Our target is Ras-related protein Rab-24-like isoform X1, from Pteriomorphia.

Here is its sequence: MASSGSKDGHLQLKVVLLGSAAVGKTCLVSRYVHDRFASNYQNTIGAAFVSKKIQALGKNVTLNIWDTAGSERYQSMTKMYYRGARAAILCYDVTDKSSFEKIRYWIGELQENEQFCRIYICGTKKDLIDNDPKVRAVSNDEAEVMAQDLQTCHFVTSSLTGENVDAVFQRIGEDYVKNMHSYPENQPKTNDDGDESFQLKPSSHDKASSSSCSFASCFKR

And here is the starting minibinder: MTLEEKLRALFSKYMGEFNADYLNFILTMLLNVEEVNDSVEREAEELFRYAYREAFPGFSTSDPEYQEGLQELFDIAYEYVDSQ

Modelled complex:
């Protein structure tokens, strides 16, 4: 039974990475978690997942991070992939202007479909422009303008050196904690079924909710 | 049986032919969590519901067969993750 005796002080959110296949999204996640990112399943079709616990603003926060293998071929599943996300990291390669233009598609999708999802803009491969500024194809100004228009922040990272990688995910956790009561999953339960017949759930079962008392769960221990 | 095999058996039992992408999302998530908490449950239920709706577009979430399949999904998830 799941009474979700929910874990006090523990917050969880879905984080999705979006962007073209070649921008190094998977390397960003692998660098962040310092772990085998999919090594225990050989053929993830369409997506990879990792969960990471962090501390943000005094709270325990679990980031449930999804990355796709891909690319435009998975657009037919786009809503399933990002549904319920609270943070989306839109990744572009600082040396590839077309990768920057392609994140506009994802901005449109998220703004139309996921009102609680905060967007973060992440330019990858900073090490390349640090070594040779002439290879930069996306100016910092145009990326910052995009971030300002979205009322969000922009990071430039290197998965090779680790620069700013932790900062992206830490900021996501902090933003979620700062605004945690504005998210539906963290609001007090409303009486959303006040005219259903009796629900005697208050008698310590809970379950209930559109779920059954099949919370093998409410009282899991 | 492996977690993948159990999930395939579950999906076949309740849906017959099914879109394996939903199963693969669930499998990917369960292989990589330390516990089945509320967030994992919500994600798994959502994926299962979308898979079920593709198989039975007009179903109601109050359908007993759906609820049985969902409960079996959670049982599989808890059994696997708790054993890790």
């Amino acid at each position: 039974m799941a009474s979700s005796g929910s874990k006090d002080g523990h917050l969880q959110l879905k984080v999705v990475l979006l962007g073209s296949a070649a921008v190094g999204k998977t390397c960003l996640v692998s660098r962040y978690v310092h772990d085998r990112f999919a090594s225990n399943y050989q053929n993830t079709i369409g997506a990879a997942f990792v969960s990471k616990k962090i501390q943000a603003l005094g709270k325990n926060v679990t980031l449930n991070i999804w990355d796709t293998a891909g690319s435009e071929r998975y657009q037919s599943m786009t809503k399933m992939y990002y549904r319920g996300a609270r943070a989306a990291i839109l990744c572009y390669d600082v040396t590839d202007k077309s990768s920057f233009e392609k994140i506009r598609y994802w901005i449109g999708e998220l703004q139309e479909n996921e009102q609680f999802c905060r967007i973060y803009i992440c330019g990858t491969k900073k090490d390349l422009i640090d070594n040779d500024p002439k290879v930069r194809a996306v100016s910092n100004d145009e990326a910052e303008v995009m971030a300002q228009d979205l009322q969000t922040c922009h990071f430039v990272t290197s998965s090779l050196t680790g620069e700013n990688v932790d900062a992206v995910f830490q900021r996501i956790g902090e933003d979620y904690v700062k605004n945690m009561h504005s998210y539906p999953e963290n609001q007090p339960k409303t009486n959303d079924d006040g005219d259903e017949s009796f629900q005697l759930k208050p008698s310590s079962h809970d379950k209930a909710s559109s779920s059954s008392c099949s919370f093998a769960s409410c009282f899991k221990r | 049986m492996t977690l993948e095999e159990k999930l395939r058996a579950l999906f076949s039992k309740y849906m017959g032919e099914f879109n394996a992408d939903y199963l693969n999302f669930i499998l990917t998530m369960l292989l990589n969590v330390e516990e089945v908490n509320d967030s994992v449950e919500r994600e798994a239920e959502e994926l299962f519901r979308y898979a079920y709706r593709e198989a039975f577009p007009g179903f109601s979430t109050s359908d007993p067969e759906y609820q049985e399949g969902l409960q079996e999904l959670f049982d599989i998830a808890y059994e696997y993750v708790d054993s890790q």

Every structure and every effect on binding that follows is computed, not measured.

We begin with aspartate 82 to glutamate, in helix 4 of the binder, where the aspartate has no lasting contact with the target. The substitution is predicted to be harmless, and the starting design remains our parent, the design each mutant is built from and compared with. Glutamate finds no partner either, which probably explains the result. The binder shifts, and its Thr28 loses touch with target Trp66, at no apparent cost.

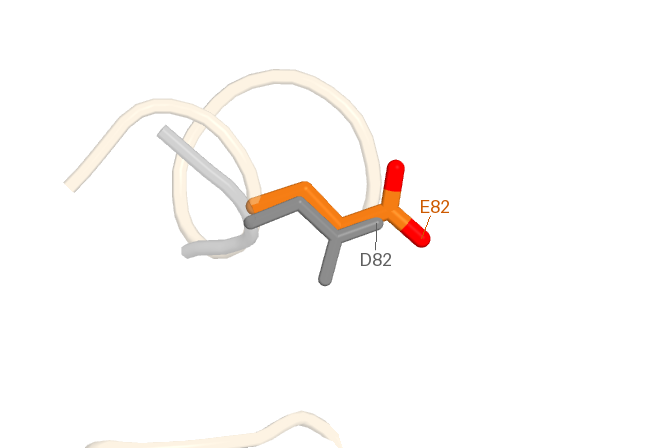
Aspartate 82 to glutamate, with the old side chain gray and the new one orange; target residues, blue in these close-ups, are here too distant to be drawn. These views use one predicted model apiece and draw its polar contacts as dashes; only those that persist from model to model count as bonds in the text.

Now take threonine 28 to tyrosine. This threonine, in helix 2, rests against the target's Ala48 and Trp66, both on strands. The mutant is less likely to bind, by the model, and we set it aside. It has no reliable placement on the target, so we cannot read off new contacts. One possibility is that a large ring does not fit where a small, branched side chain lay close to the strands.

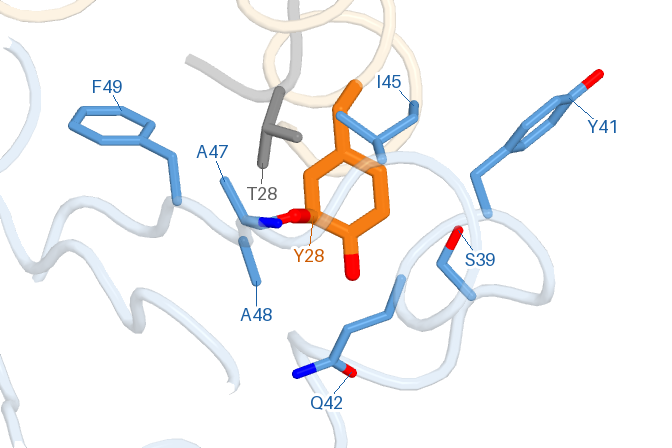
Threonine 28 to tyrosine, with target residues including Tyr41, Ile45, Ala48 and Phe49.

In the loop between helices 2 and 3, we change asparagine 37 to isoleucine. The asparagine lies against target Gln12. Predicted binding is about the same, so the parent stays. Isoleucine makes no consistent contact, and as the binder moves, its Ser39 also stops packing against Gln12. That packing seems to contribute little.

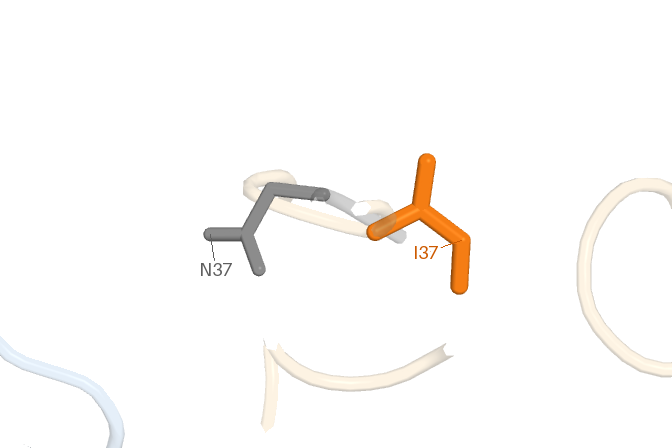
Asparagine 37 to isoleucine, with the parent overlaid on the new pose and no target residue near enough to draw.

What about asparagine 32 to phenylalanine? Here, at the end of helix 2, the asparagine touches the target's Phe49. This substitution is predicted to impair binding, and it is dropped. You might expect two aromatic rings to pair well, but the model settles on no dependable complex. Perhaps the site cannot take the bulk, or needs the polar amide.

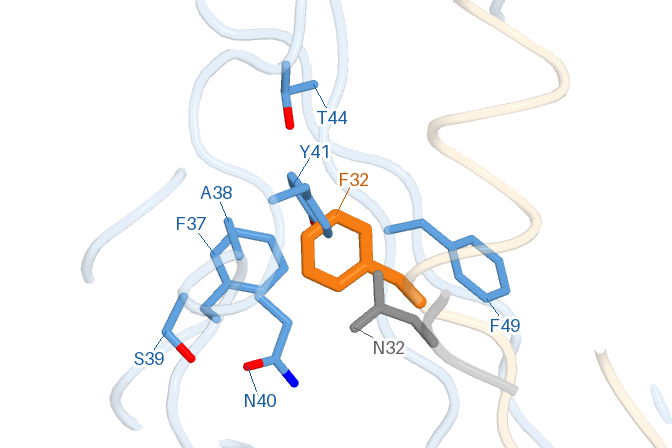
Asparagine 32 to phenylalanine, overlaid on the parent's pose, with target residues including Phe37, Tyr41 and Phe49.

Next comes phenylalanine 25 to tyrosine, also in helix 2. The phenylalanine sits among the target's Trp66, Met77, Met80 and Tyr81. Adding the hydroxyl is predicted to weaken binding, so we keep phenylalanine. The mutant's position on the target is uncertain, but the parent suggests a reason. This pocket is largely hydrophobic, and burying a hydroxyl is costly unless it has both room and a hydrogen-bond partner.

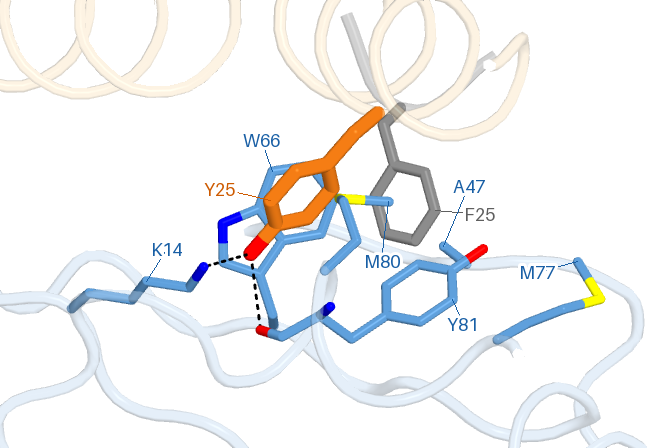
Phenylalanine 25 to tyrosine, with target residues including Trp66, Met77, Met80 and Tyr81.

Back in the loop, we try asparagine 37 to lysine, again replacing the side chain that meets target Gln12. The change is predicted to be harmful and is not kept. No trustworthy pose emerges. Since isoleucine is tolerated here, losing the asparagine is unlikely to be the problem. The positive charge is a better suspect, as the target's Lys7 is nearby in the parent's pose.

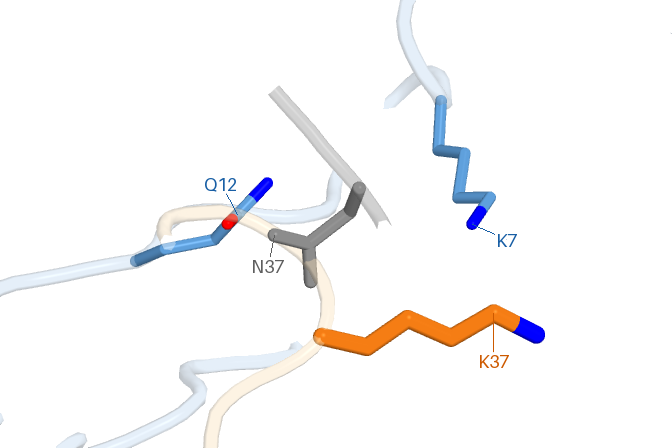
Asparagine 37 to lysine, overlaid on the parent's pose, with target Lys7 and Gln12.

Over in helix 4 we have tyrosine 78 to lysine. In the parent, this tyrosine has no regular partner on the target. By the model, the mutant is about as likely to bind as the parent, which we retain. The pose moves, but lysine stays unengaged too, so the position appears to matter little in this design.

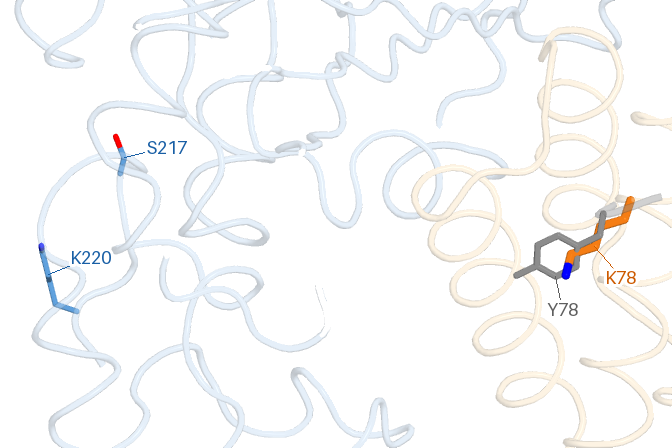
Tyrosine 78 to lysine, with target Ser217 and Lys220.

Consider asparagine 37 to serine, which puts a smaller polar group in place of the amide beside target Gln12. It is predicted to leave binding essentially unchanged, and the parent stands. Serine holds no contact, and in the shifted complex binder Thr28 comes away from target Trp66. Two quite different uncharged residues are therefore tolerated here, which supports the idea that lysine's trouble is its charge.

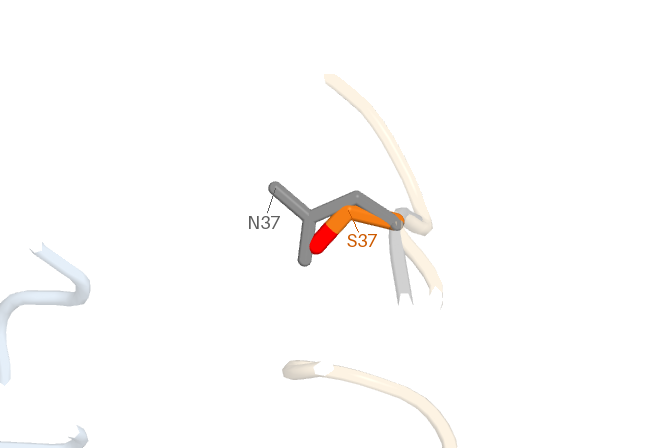
Asparagine 37 to serine, with the parent overlaid on the new pose and no target residue within drawing range.

We return to the residue that touches target Phe49, with asparagine 32 to leucine. The model makes this mutant less likely to bind, so asparagine stays. There is no convincing complex to inspect. Still, leucine is close to asparagine in size, so bulk alone is a poor explanation. Both leucine and phenylalanine remove the amide, and its polarity may be what this position needs.

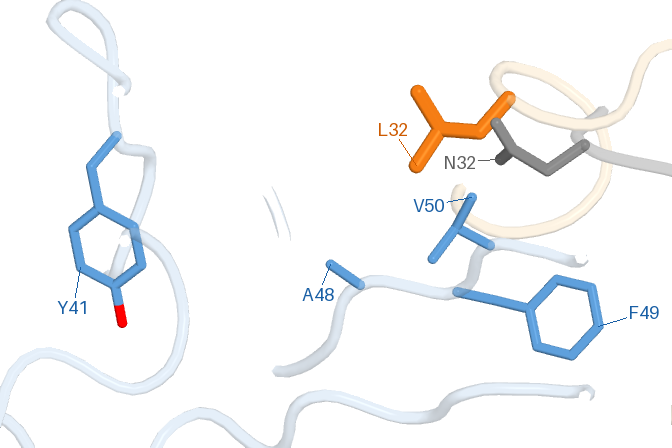
Asparagine 32 to leucine, with target Tyr41, Ala48, Phe49 and Val50.

Glutamate 35 to glutamine removes a negative charge from a loop position with no persistent target contact. The predicted effect is neutral, and we continue with the same parent. Although the binder repositions, glutamine picks up no contact, suggesting that this charge is dispensable.

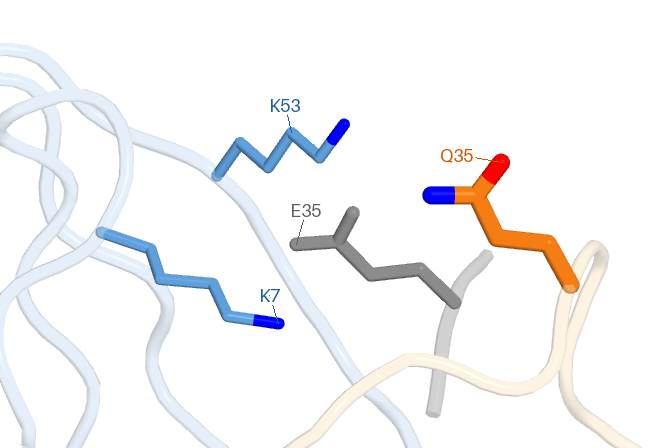
Glutamate 35 to glutamine, with target Lys7 and Lys53.

Now to helix 3, and leucine 47 to alanine. The leucine leans on the target's Met80. This substitution is predicted to improve binding, and the mutant becomes our parent. Alanine only grazes Met80, but the binder shifts and its Tyr50 now packs against that methionine. Trimming the side chain may let the helix settle more favorably. So a residue can touch the target without being the best choice for its position.

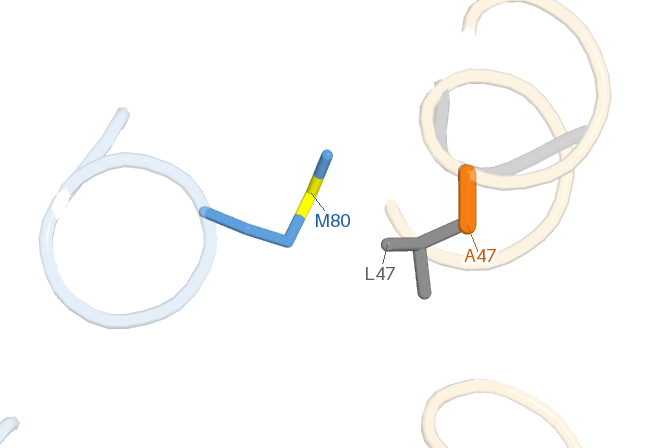
Leucine 47 to alanine, with the parent overlaid on the new pose, beside target Met80.

With Ala47 in place, we change tyrosine 50 to aspartate, one turn along helix 3. The tyrosine ring lies against target Met80 and Arg83. The mutant is more likely to bind, by the model, and we carry it forward. Aspartate forms a salt bridge with Arg83, in a target loop. The ring's packing is gone, and in the adjusted pose binder Phe25 loses contact with target Met77. The charge pairing plausibly outweighs those losses.

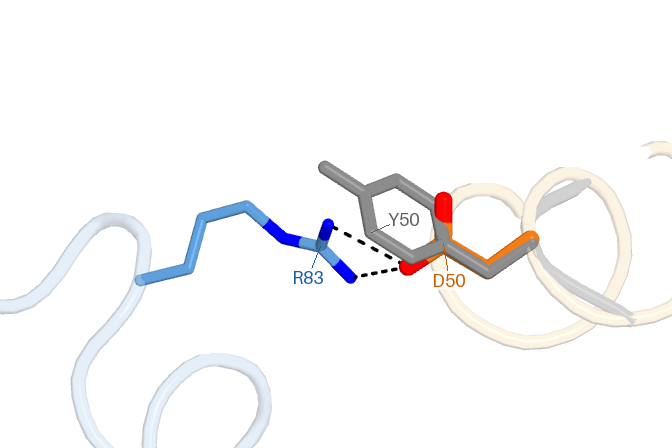
Tyrosine 50 to aspartate, with the parent overlaid on the new pose, beside target Arg83.

On the parent carrying Ala47 and Asp50, we try serine 39 to phenylalanine, near the start of helix 3. The serine touches target Gln12, makes a backbone hydrogen bond with it, and also hydrogen-bonds to target Asn64. The substitution is predicted to strengthen binding greatly, giving us a new parent.

Those hydrogen bonds disappear, and the ring instead nestles against the target's Lys14, Phe49 and Asn64. It likely covers a stretch of strand surface that serine is too small to reach across, with both an aromatic ring and the lysine's hydrocarbon stem to lie on. The accompanying shift ends the packing of binder Asn37 on Gln12 and brings binder Arg49 close to target Arg83. Any repulsion between the arginines appears to be more than repaid.

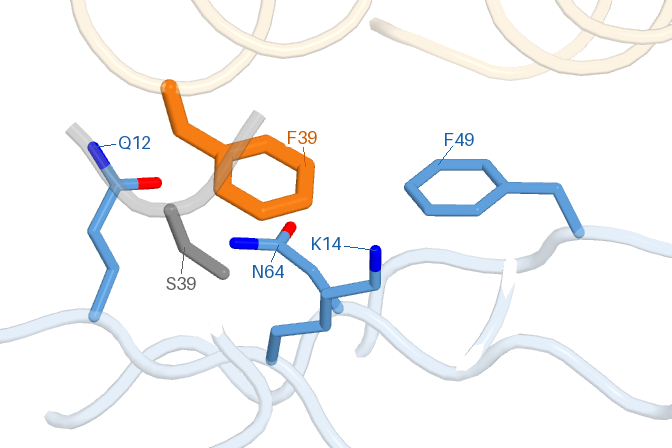
Serine 39 to phenylalanine, with target Gln12, Lys14, Phe49 and Asn64.

Keeping Phe39, we make glutamate 46 to tryptophan. This helix 3 glutamate lies along target Arg83 and forms a salt bridge with it. The substitution is predicted to be neither helpful nor harmful, so glutamate remains. In a shifted pose, tryptophan contacts the target's Arg83 and Gly84. Its broad ring may make up for the lost salt bridge, particularly with binder Asp50 still available to pair with the arginine.

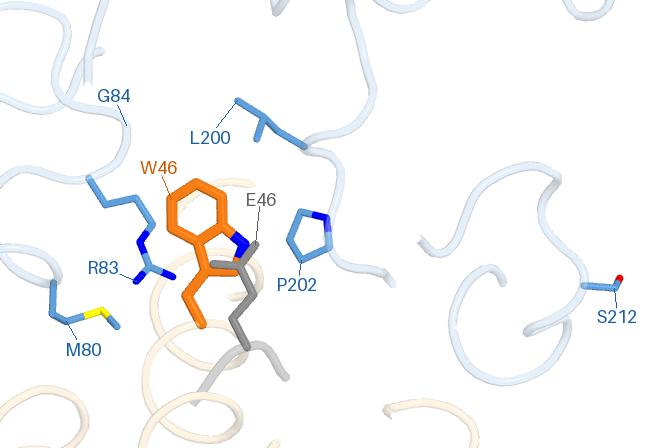
Glutamate 46 to tryptophan, with target residues including Met80, Arg83 and Gly84.

Then there is glutamine 67 to arginine, at a helix 4 position with no stable hold on the target. Binding is predicted to stay much as it is, and the parent is unchanged. Arginine finds no lasting partner. The binder moves and its Thr28 gains contact with target Ile45, apparently without benefit.

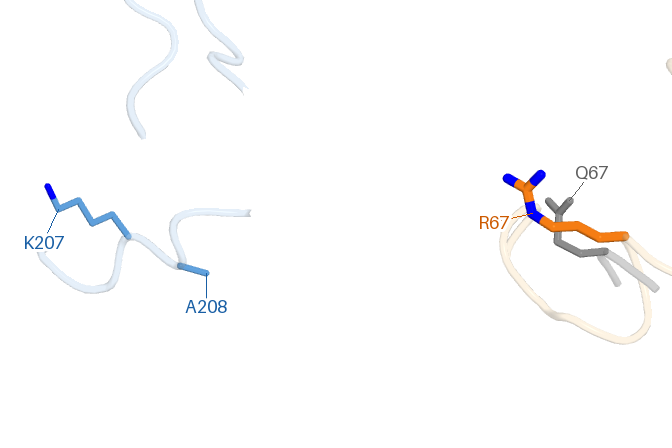
Glutamine 67 to arginine, with target Lys207 and Ala208.

The best design of the series thus combines leucine 47 to alanine, tyrosine 50 to aspartate and serine 39 to phenylalanine. By the model, it is far more likely to bind than the starting design, and its interface is predicted with confidence.

Here is its sequence: MTLEEKLRALFSKYMGEFNADYLNFILTMLLNVEEVNDFVEREAEEAFRDAYREAFPGFSTSDPEYQEGLQELFDIAYEYVDSQ

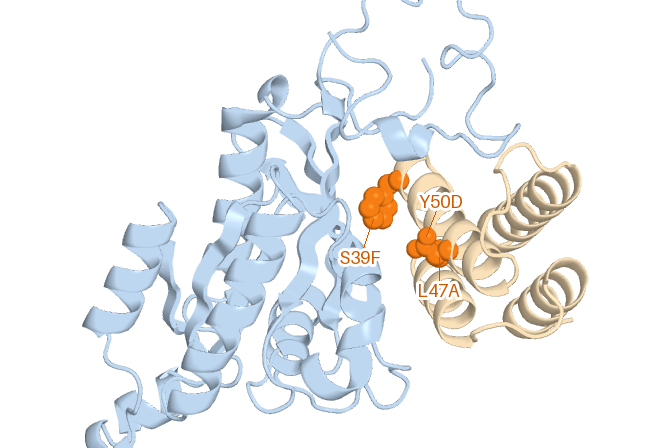
The whole final complex, with the target pale blue, the binder pale orange and the side chains that differ from the start as orange spheres.

So what do the predictions favor against this target? Along binder helix 2, they favor close packing on the target's aromatic and methionine side chains. Phe25 meets target Trp66, Met80 and Tyr81, compact Thr28 meets Ala48 and Trp66, and polar Asn32 meets Phe49. Around them, binder Asp21, Tyr22, Met29 and the loop's Val33 extend the packing, though no substitution tests them.

Along helix 3, they favor phenylalanine at 39, against target Lys14, Phe49 and Asn64, which brings the largest predicted gain. They also favor a small residue at 47 and an acidic one at 50, facing target Arg83, while 46 accepts either glutamate or tryptophan. Binder Glu43 and the loop's Glu34, both untested, add salt bridges to target Lys14 and Lys53 respectively.

The substitutions tried in helix 4 and at position 35 make little predicted difference. What the predictions advise against in the binder is tyrosine at 25 or 28, a hydrophobic replacement for Asn32, and lysine at 37.